Designing a nanobody against a YCII-related domain

A surface crowded with charges is awkward to bind, because every charged group that gives up its water needs a suitable partner in return. The site considered here, on a YCII-related domain-containing protein from Actinomycetes, mixed acidic and basic side chains with small hydrophobic patches and exposed strand backbone. The binder was a 125-residue nanobody.

Target sequence, possibly one domain of the full protein: MAFFAVNYTYDPAKDVEAVRPRHREFLRGLAERGVLRASGPFPGLEPQRALLIFEADSAEEVATLLDQDPMHTEDILKVREILEWNPVIGIFAV

Starting nanobody: EVQLLESGGGLVQPGGSLRLSCAASGRTSSIGAMGWFRQAPGKGREFVATILWSRGNTYYGDSVKGRFTISRDNSKNTAYLQMNSLRAEDTAVYYCAAEPSWYLSRDLESFFPYWGQGTQVTVSS

Residues are numbered sequentially along each chain, with no antibody numbering scheme. All structures and changes in binding came from computer prediction, and none was measured at the bench.

At the start, the nanobody's CDR3 loop ran along the target strand spanning K78 to I82, CDR2 met the target's H72, T73 and D75, and CDR1 reached the target's E60. A script chose the substitutions. Each candidate was built on the best design so far, called the template, and compared with it.

Candidate 1. L108D replaced a CDR3 leucine that only grazed the target's K78 and V79. The substitution was predicted to be beneficial, and it entered the template. D108 made no lasting contact with the target, and a hydrogen bond from the backbone of binder S105 to target K78 disappeared, so the contacts did not explain the gain. A mostly exposed position may simply have suited a charged side chain better than a greasy one.

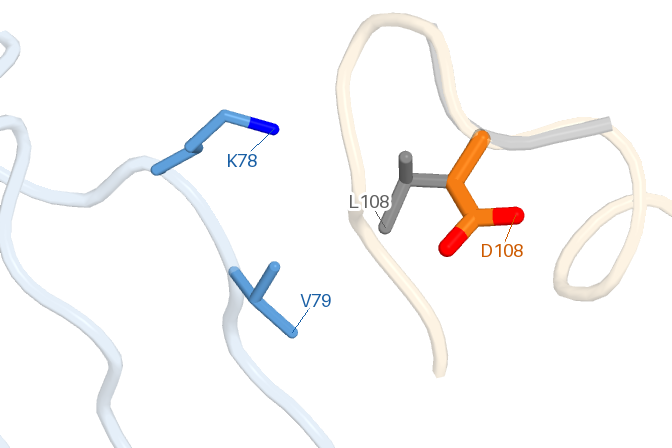
L108D near target K78 and V79, with the old side chain in gray, the new one in orange and target residues in blue. These views use one predicted model apiece and draw its polar contacts as dashes; the text goes by what most predictions agree on, which may be fewer bonds.

Candidate 2. R106E reversed a charge in CDR3. The arginine had formed salt bridges with target D11 and D75, rested against D11 and K78, and hydrogen-bonded to the backbone of D75 and L77, though it also sat near the positive K14. This candidate was predicted to bind far more weakly. E106 found a salt bridge and a backbone hydrogen bond with target K78, but it brought negative charge close to both aspartates. Replacing attraction with repulsion probably outweighed the new bonds.

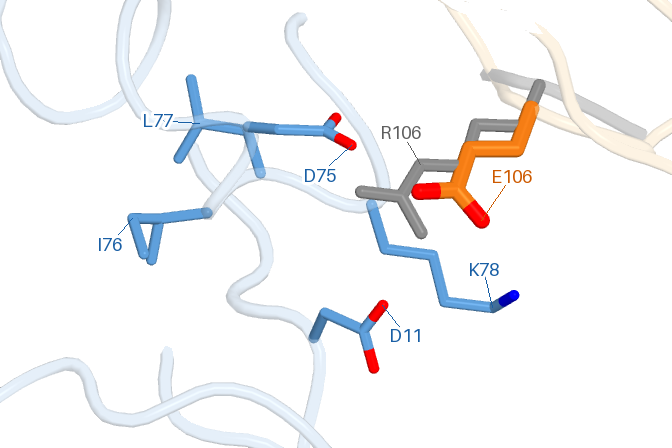
R106E among target D11, D75, L77 and K78.

Candidate 3. F111W enlarged the CDR3 aromatic ring that lay against target V79 and E81. The prediction was strongly deleterious. Tryptophan kept the contact with E81 but lost V79, while binder R106 lost its packing against target D11 and its hydrogen bond to the D75 backbone. The larger ring may have been unable to settle in the same place without shifting the loop.

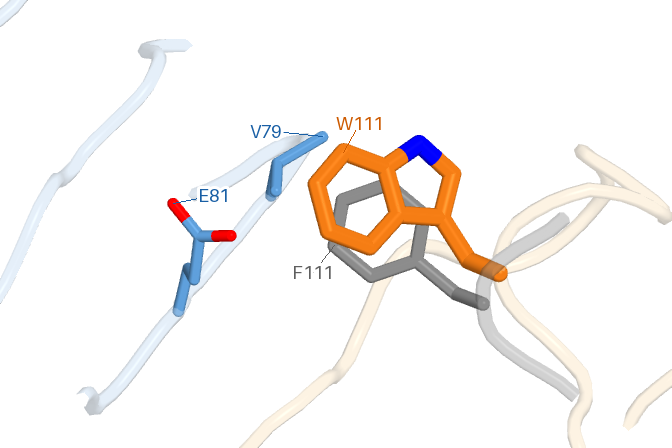
F111W beside target V79 and E81.

Candidate 4. F111N exchanged the same phenylalanine, with its contacts to target V79 and E81, for a small polar amide. Weaker binding was predicted, though the drop was smaller than with tryptophan. N111 had no stable partner on the target, binder R106 loosened in the same way as before, and binder Y103 left target L83. A new hydrogen bond from binder S54 to target H72 did not make up the difference. Both replacements lost V79, suggesting that phenylalanine's fit there helped position the loop.

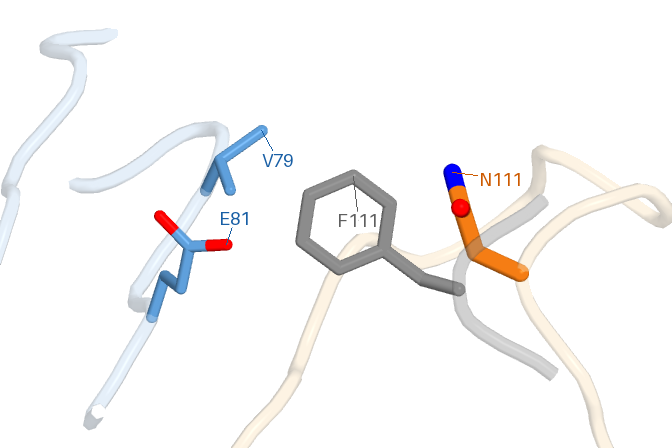
F111N with target V79 and E81.

Candidate 5. W102Y altered a CDR3 tryptophan that sat against target A59, E60 and I82 and made a backbone-to-backbone hydrogen bond with I82. The substitution was predicted to be highly deleterious. Tyrosine touched the same residues and kept the hydrogen bond, so the pattern of contacts offered no explanation. One possibility is that the broad indole ring covered this patch between helix and strand more completely.

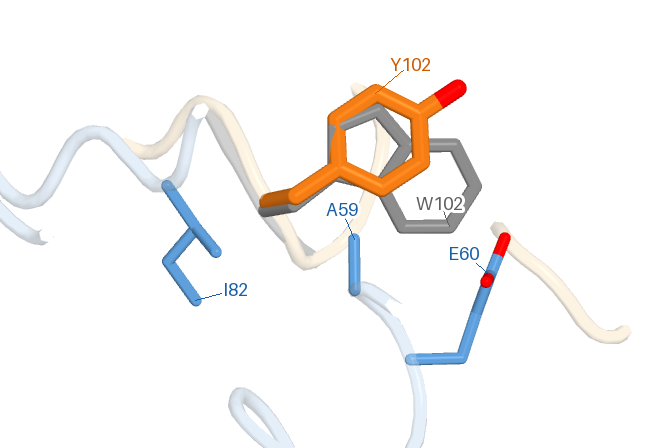
W102Y against target A59, E60 and I82.

Candidate 6. S105N lengthened a CDR3 serine that, in the template, only brushed target K78 and V79. The result was a prediction of much weaker binding. N105 hydrogen-bonded to K78 and leaned on V79, and binder S54 gained a bond to target H72. Next door, however, binder R106 lost its packing against target D11 and its bond to the D75 backbone, and it ended up near the like charge of K78. The extra bulk seemed to win local contacts at its neighbor's expense.

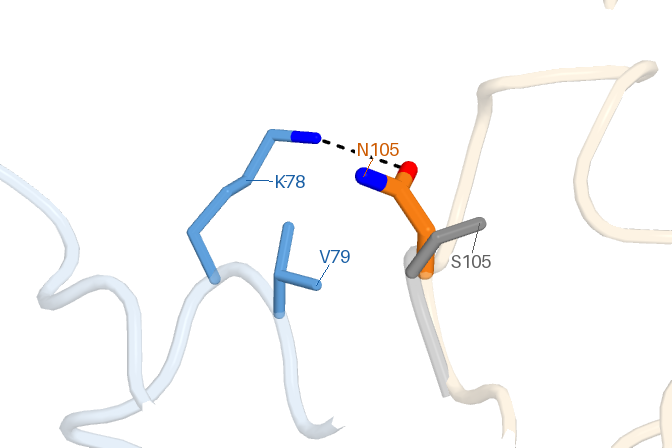
S105N next to target K78 and V79.

Candidate 7. Y103G removed a CDR3 aromatic side chain that had rested on target E81 and L83. This candidate was predicted to bind more tightly and became the template, now carrying L108D/Y103G. Glycine retained only a faint contact with target R80, and no new interaction accounted for the gain. Position 103 lay between binder W102 and L104, both hydrogen-bonded to the target strand through their backbones, so glycine's conformational freedom may have eased that pairing.

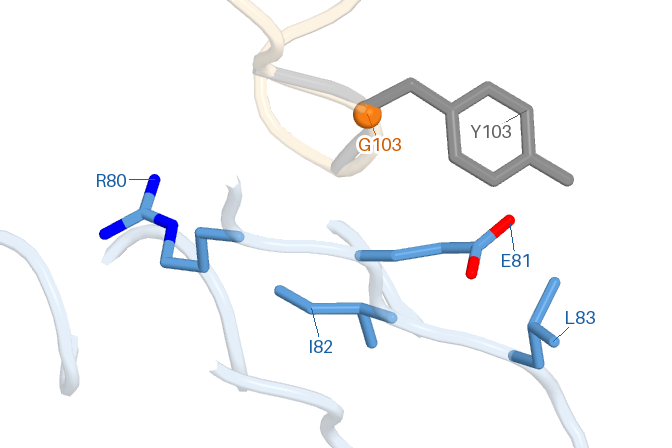
Y103G along target R80, E81, I82 and L83.

Candidate 8. S29R put a positive charge in CDR1, where serine had made marginal contact with target E60. The change was predicted to be neutral, and the template kept its serine. R29 remained at the fringe of E60 and formed no salt bridge. An opposite charge nearby apparently offered little when the side chains did not actually pair.

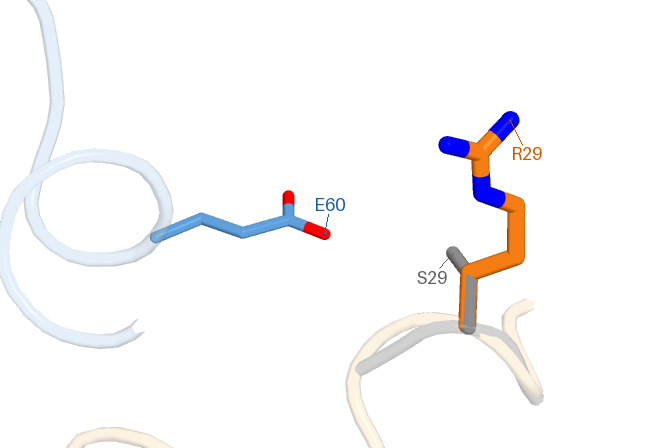
S29R near target E60.

Candidate 9. R106Y placed a neutral aromatic residue where the CDR3 arginine had engaged target D11, D75, L77 and K78. Binding was predicted to be much weaker. Tyrosine still lay against K78, but the salt bridges and the hydrogen bonds to the target backbone were gone. Since this substitution introduced no negative charge, the loss of arginine's own interactions appeared to be costly even without repulsion.

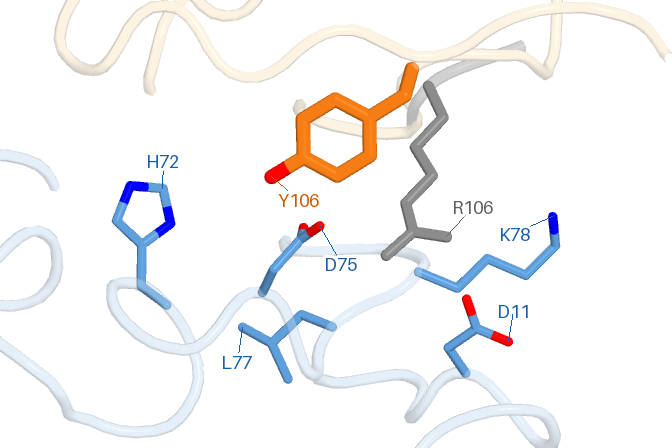
R106Y surrounded by target D11, H72, D75, L77 and K78.

Candidate 10. S101P changed a CDR3 serine that hydrogen-bonded to target R80 through its backbone. Proline was predicted to be beneficial and was carried forward, giving a template with L108D/Y103G/S101P. The bond to R80 survived, and binder L52 in CDR2 came into contact with target H72. Proline restricts backbone rotation, so it may have held the loop in a shape suited to the target while leaving its carbonyl free to accept a hydrogen bond.

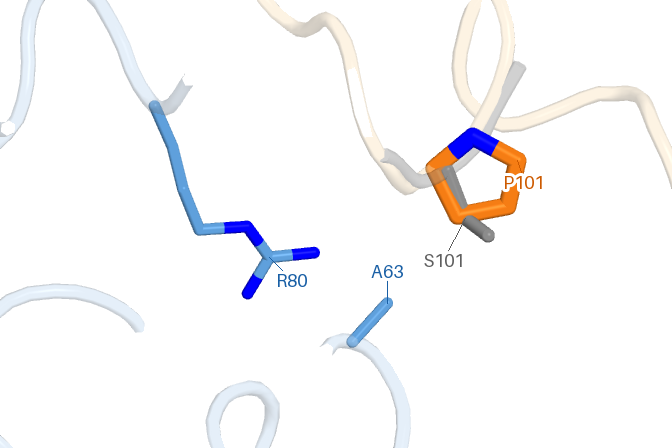
S101P beside target A63 and R80.

Candidate 11. Y59T shortened a CDR2 tyrosine that both touched target D75 and hydrogen-bonded to it. A strongly deleterious effect was predicted. Threonine also has a hydroxyl, but it made no persistent contact with the target, presumably because it could not reach. Binder R106 lost its salt bridge to target D11 and its bond to the D75 backbone, and binder L52 came away from target H72. The tyrosine may therefore have steadied the whole area around D75.

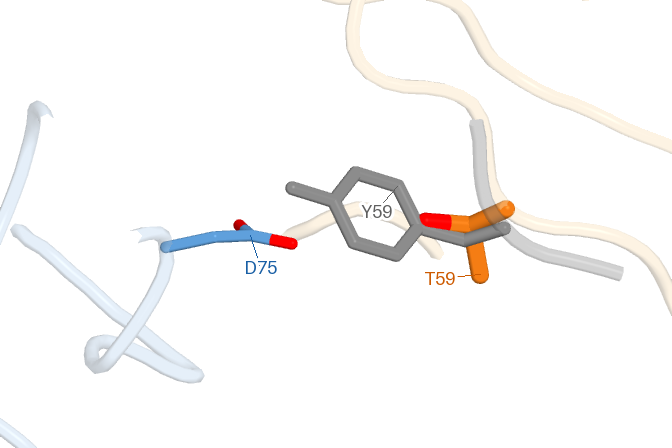
Y59T opposite target D75.

Candidate 12. S105D introduced a negative charge at the CDR3 serine that lightly touched target K78 and V79. The candidate was predicted to bind far more weakly than the template. D105 did form a salt bridge with K78 and made contact with V79. Yet binder R106 again lost its bond to the target's D75 backbone, and binder L52 lost target H72. As with asparagine, a locally attractive interaction seemed to come with a poorer fit around it.

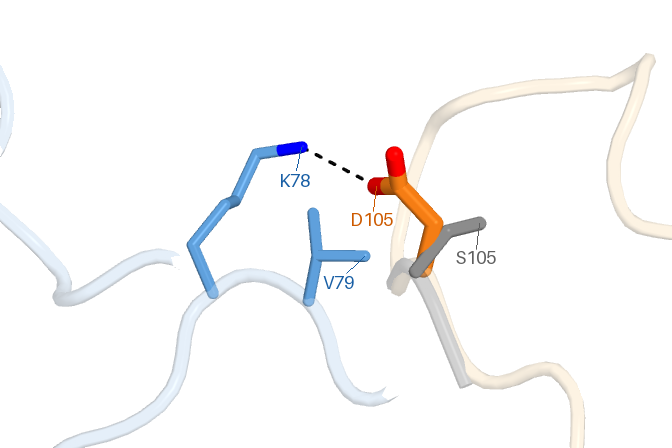
S105D with target K78 and V79.

Candidate 13. S105M swapped that serine, at the edge of target K78 and V79, for a flexible hydrophobic side chain. It was predicted to be markedly deleterious. Methionine settled against V79, while binder R106 and R55 lost their bonds to the backbone of target D75 and T73, respectively, and binder L52 left target H72. Amide, acid and hydrophobic replacements had now all disturbed R106, which pointed to size as the likely shared problem.

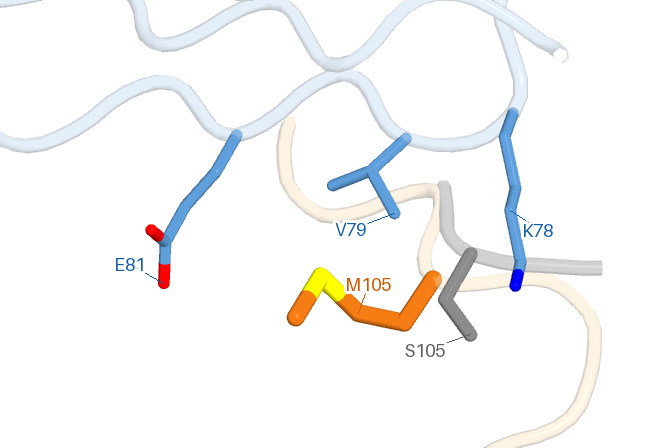
S105M near target K78, V79 and E81.

Candidate 14. R106G deleted the CDR3 side chain that bridged target D11 and D75, lay against K78 and bonded to the backbone of D75 and L77. The prediction was for far weaker binding. No reliable bound arrangement emerged, so individual contacts could not be assessed. Together with the glutamate and tyrosine results, this suggested that the arginine anchored the interface.

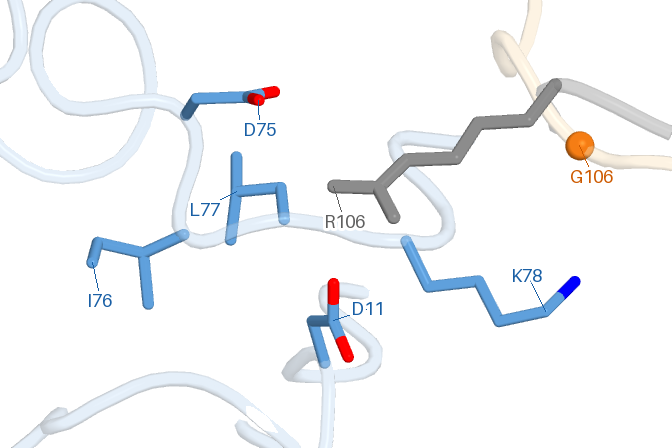
R106G laid onto the template's pose, with target D11, D75, L77 and K78.

Candidate 15. P101E replaced the CDR3 proline, whose backbone hydrogen-bonded to target R80, with a flexible acidic residue. This substitution was predicted to be severely deleterious. E101 preserved the bond and touched target A63, but it lay close to the negative charge of target E60, and binder L52 lost its contact with target H72. Serine, proline and glutamate all made the same backbone bond, so charge repulsion and the loss of rigidity were likelier causes.

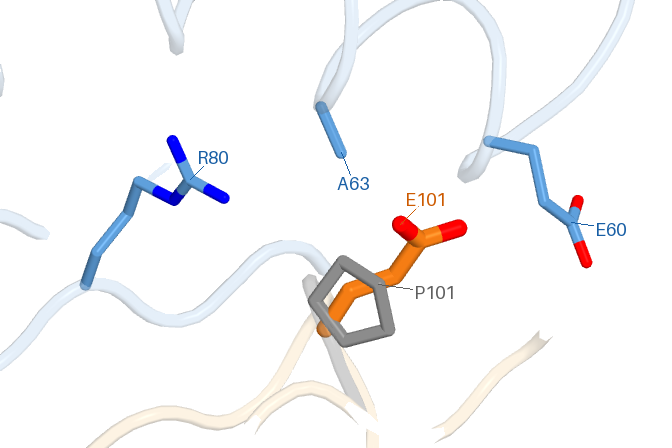
P101E among target E60, A63 and R80.

Candidate 16. G103P put a ring-constrained residue in place of the CDR3 glycine that skimmed target R80. Much weaker binding was predicted. The candidate could not be placed on the target with any certainty, leaving no contacts to interpret. Proline may have ruled out a backbone shape that tyrosine tolerated and glycine adopted more easily.

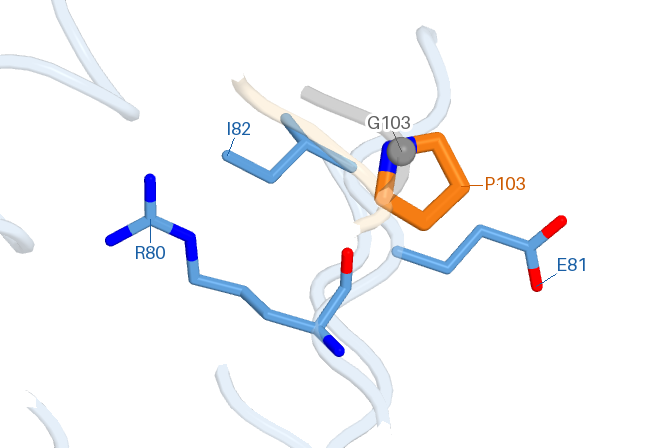
G103P laid onto the template's pose, with target R80, E81 and I82.

The best design overall was candidate 10, carrying S101P/Y103G/L108D. It was predicted to bind far more tightly than the starting nanobody, and its interface was modelled with confidence.

Final nanobody: EVQLLESGGGLVQPGGSLRLSCAASGRTSSIGAMGWFRQAPGKGREFVATILWSRGNTYYGDSVKGRFTISRDNSKNTAYLQMNSLRAEDTAVYYCAAEPPWGLSRDDESFFPYWGQGTQVTVSS

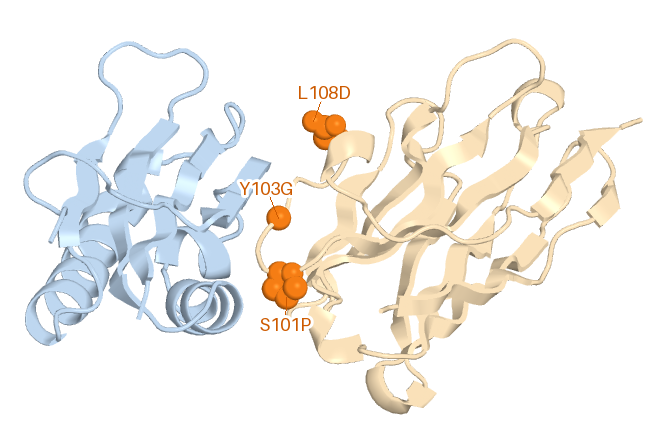
The final complex, with the target in pale blue, the binder in pale orange and the side chains that differ from the start as orange spheres.

Against this target, the predictions favored a CDR3 whose backbone paired with the target strand at R80 and I82, with particular side chains around it. Binder position 106 called for arginine, reaching the target's D11 and D75 and the nearby backbone. Position 102 preferred tryptophan against target A59, E60 and I82, and position 111 preferred phenylalanine against target V79 and E81. In CDR2, position 59 favored the reach of tyrosine to target D75. The final model also paired binder R27 with target E60, D107 with target K78, N57 with target D75, and L52 and R55 with target H72, although those binder positions were never varied.

The predicted gains all came from CDR3 residues that added no direct contact of their own: a rigid proline at 101, a flexible glycine at 103 and a charged aspartate at 108. The predictions argued against acidic side chains facing the target's D11, D75 or E60, against proline at binder position 103, and against enlarging the serine at 105, where each new contact came with a loosening of binder R106.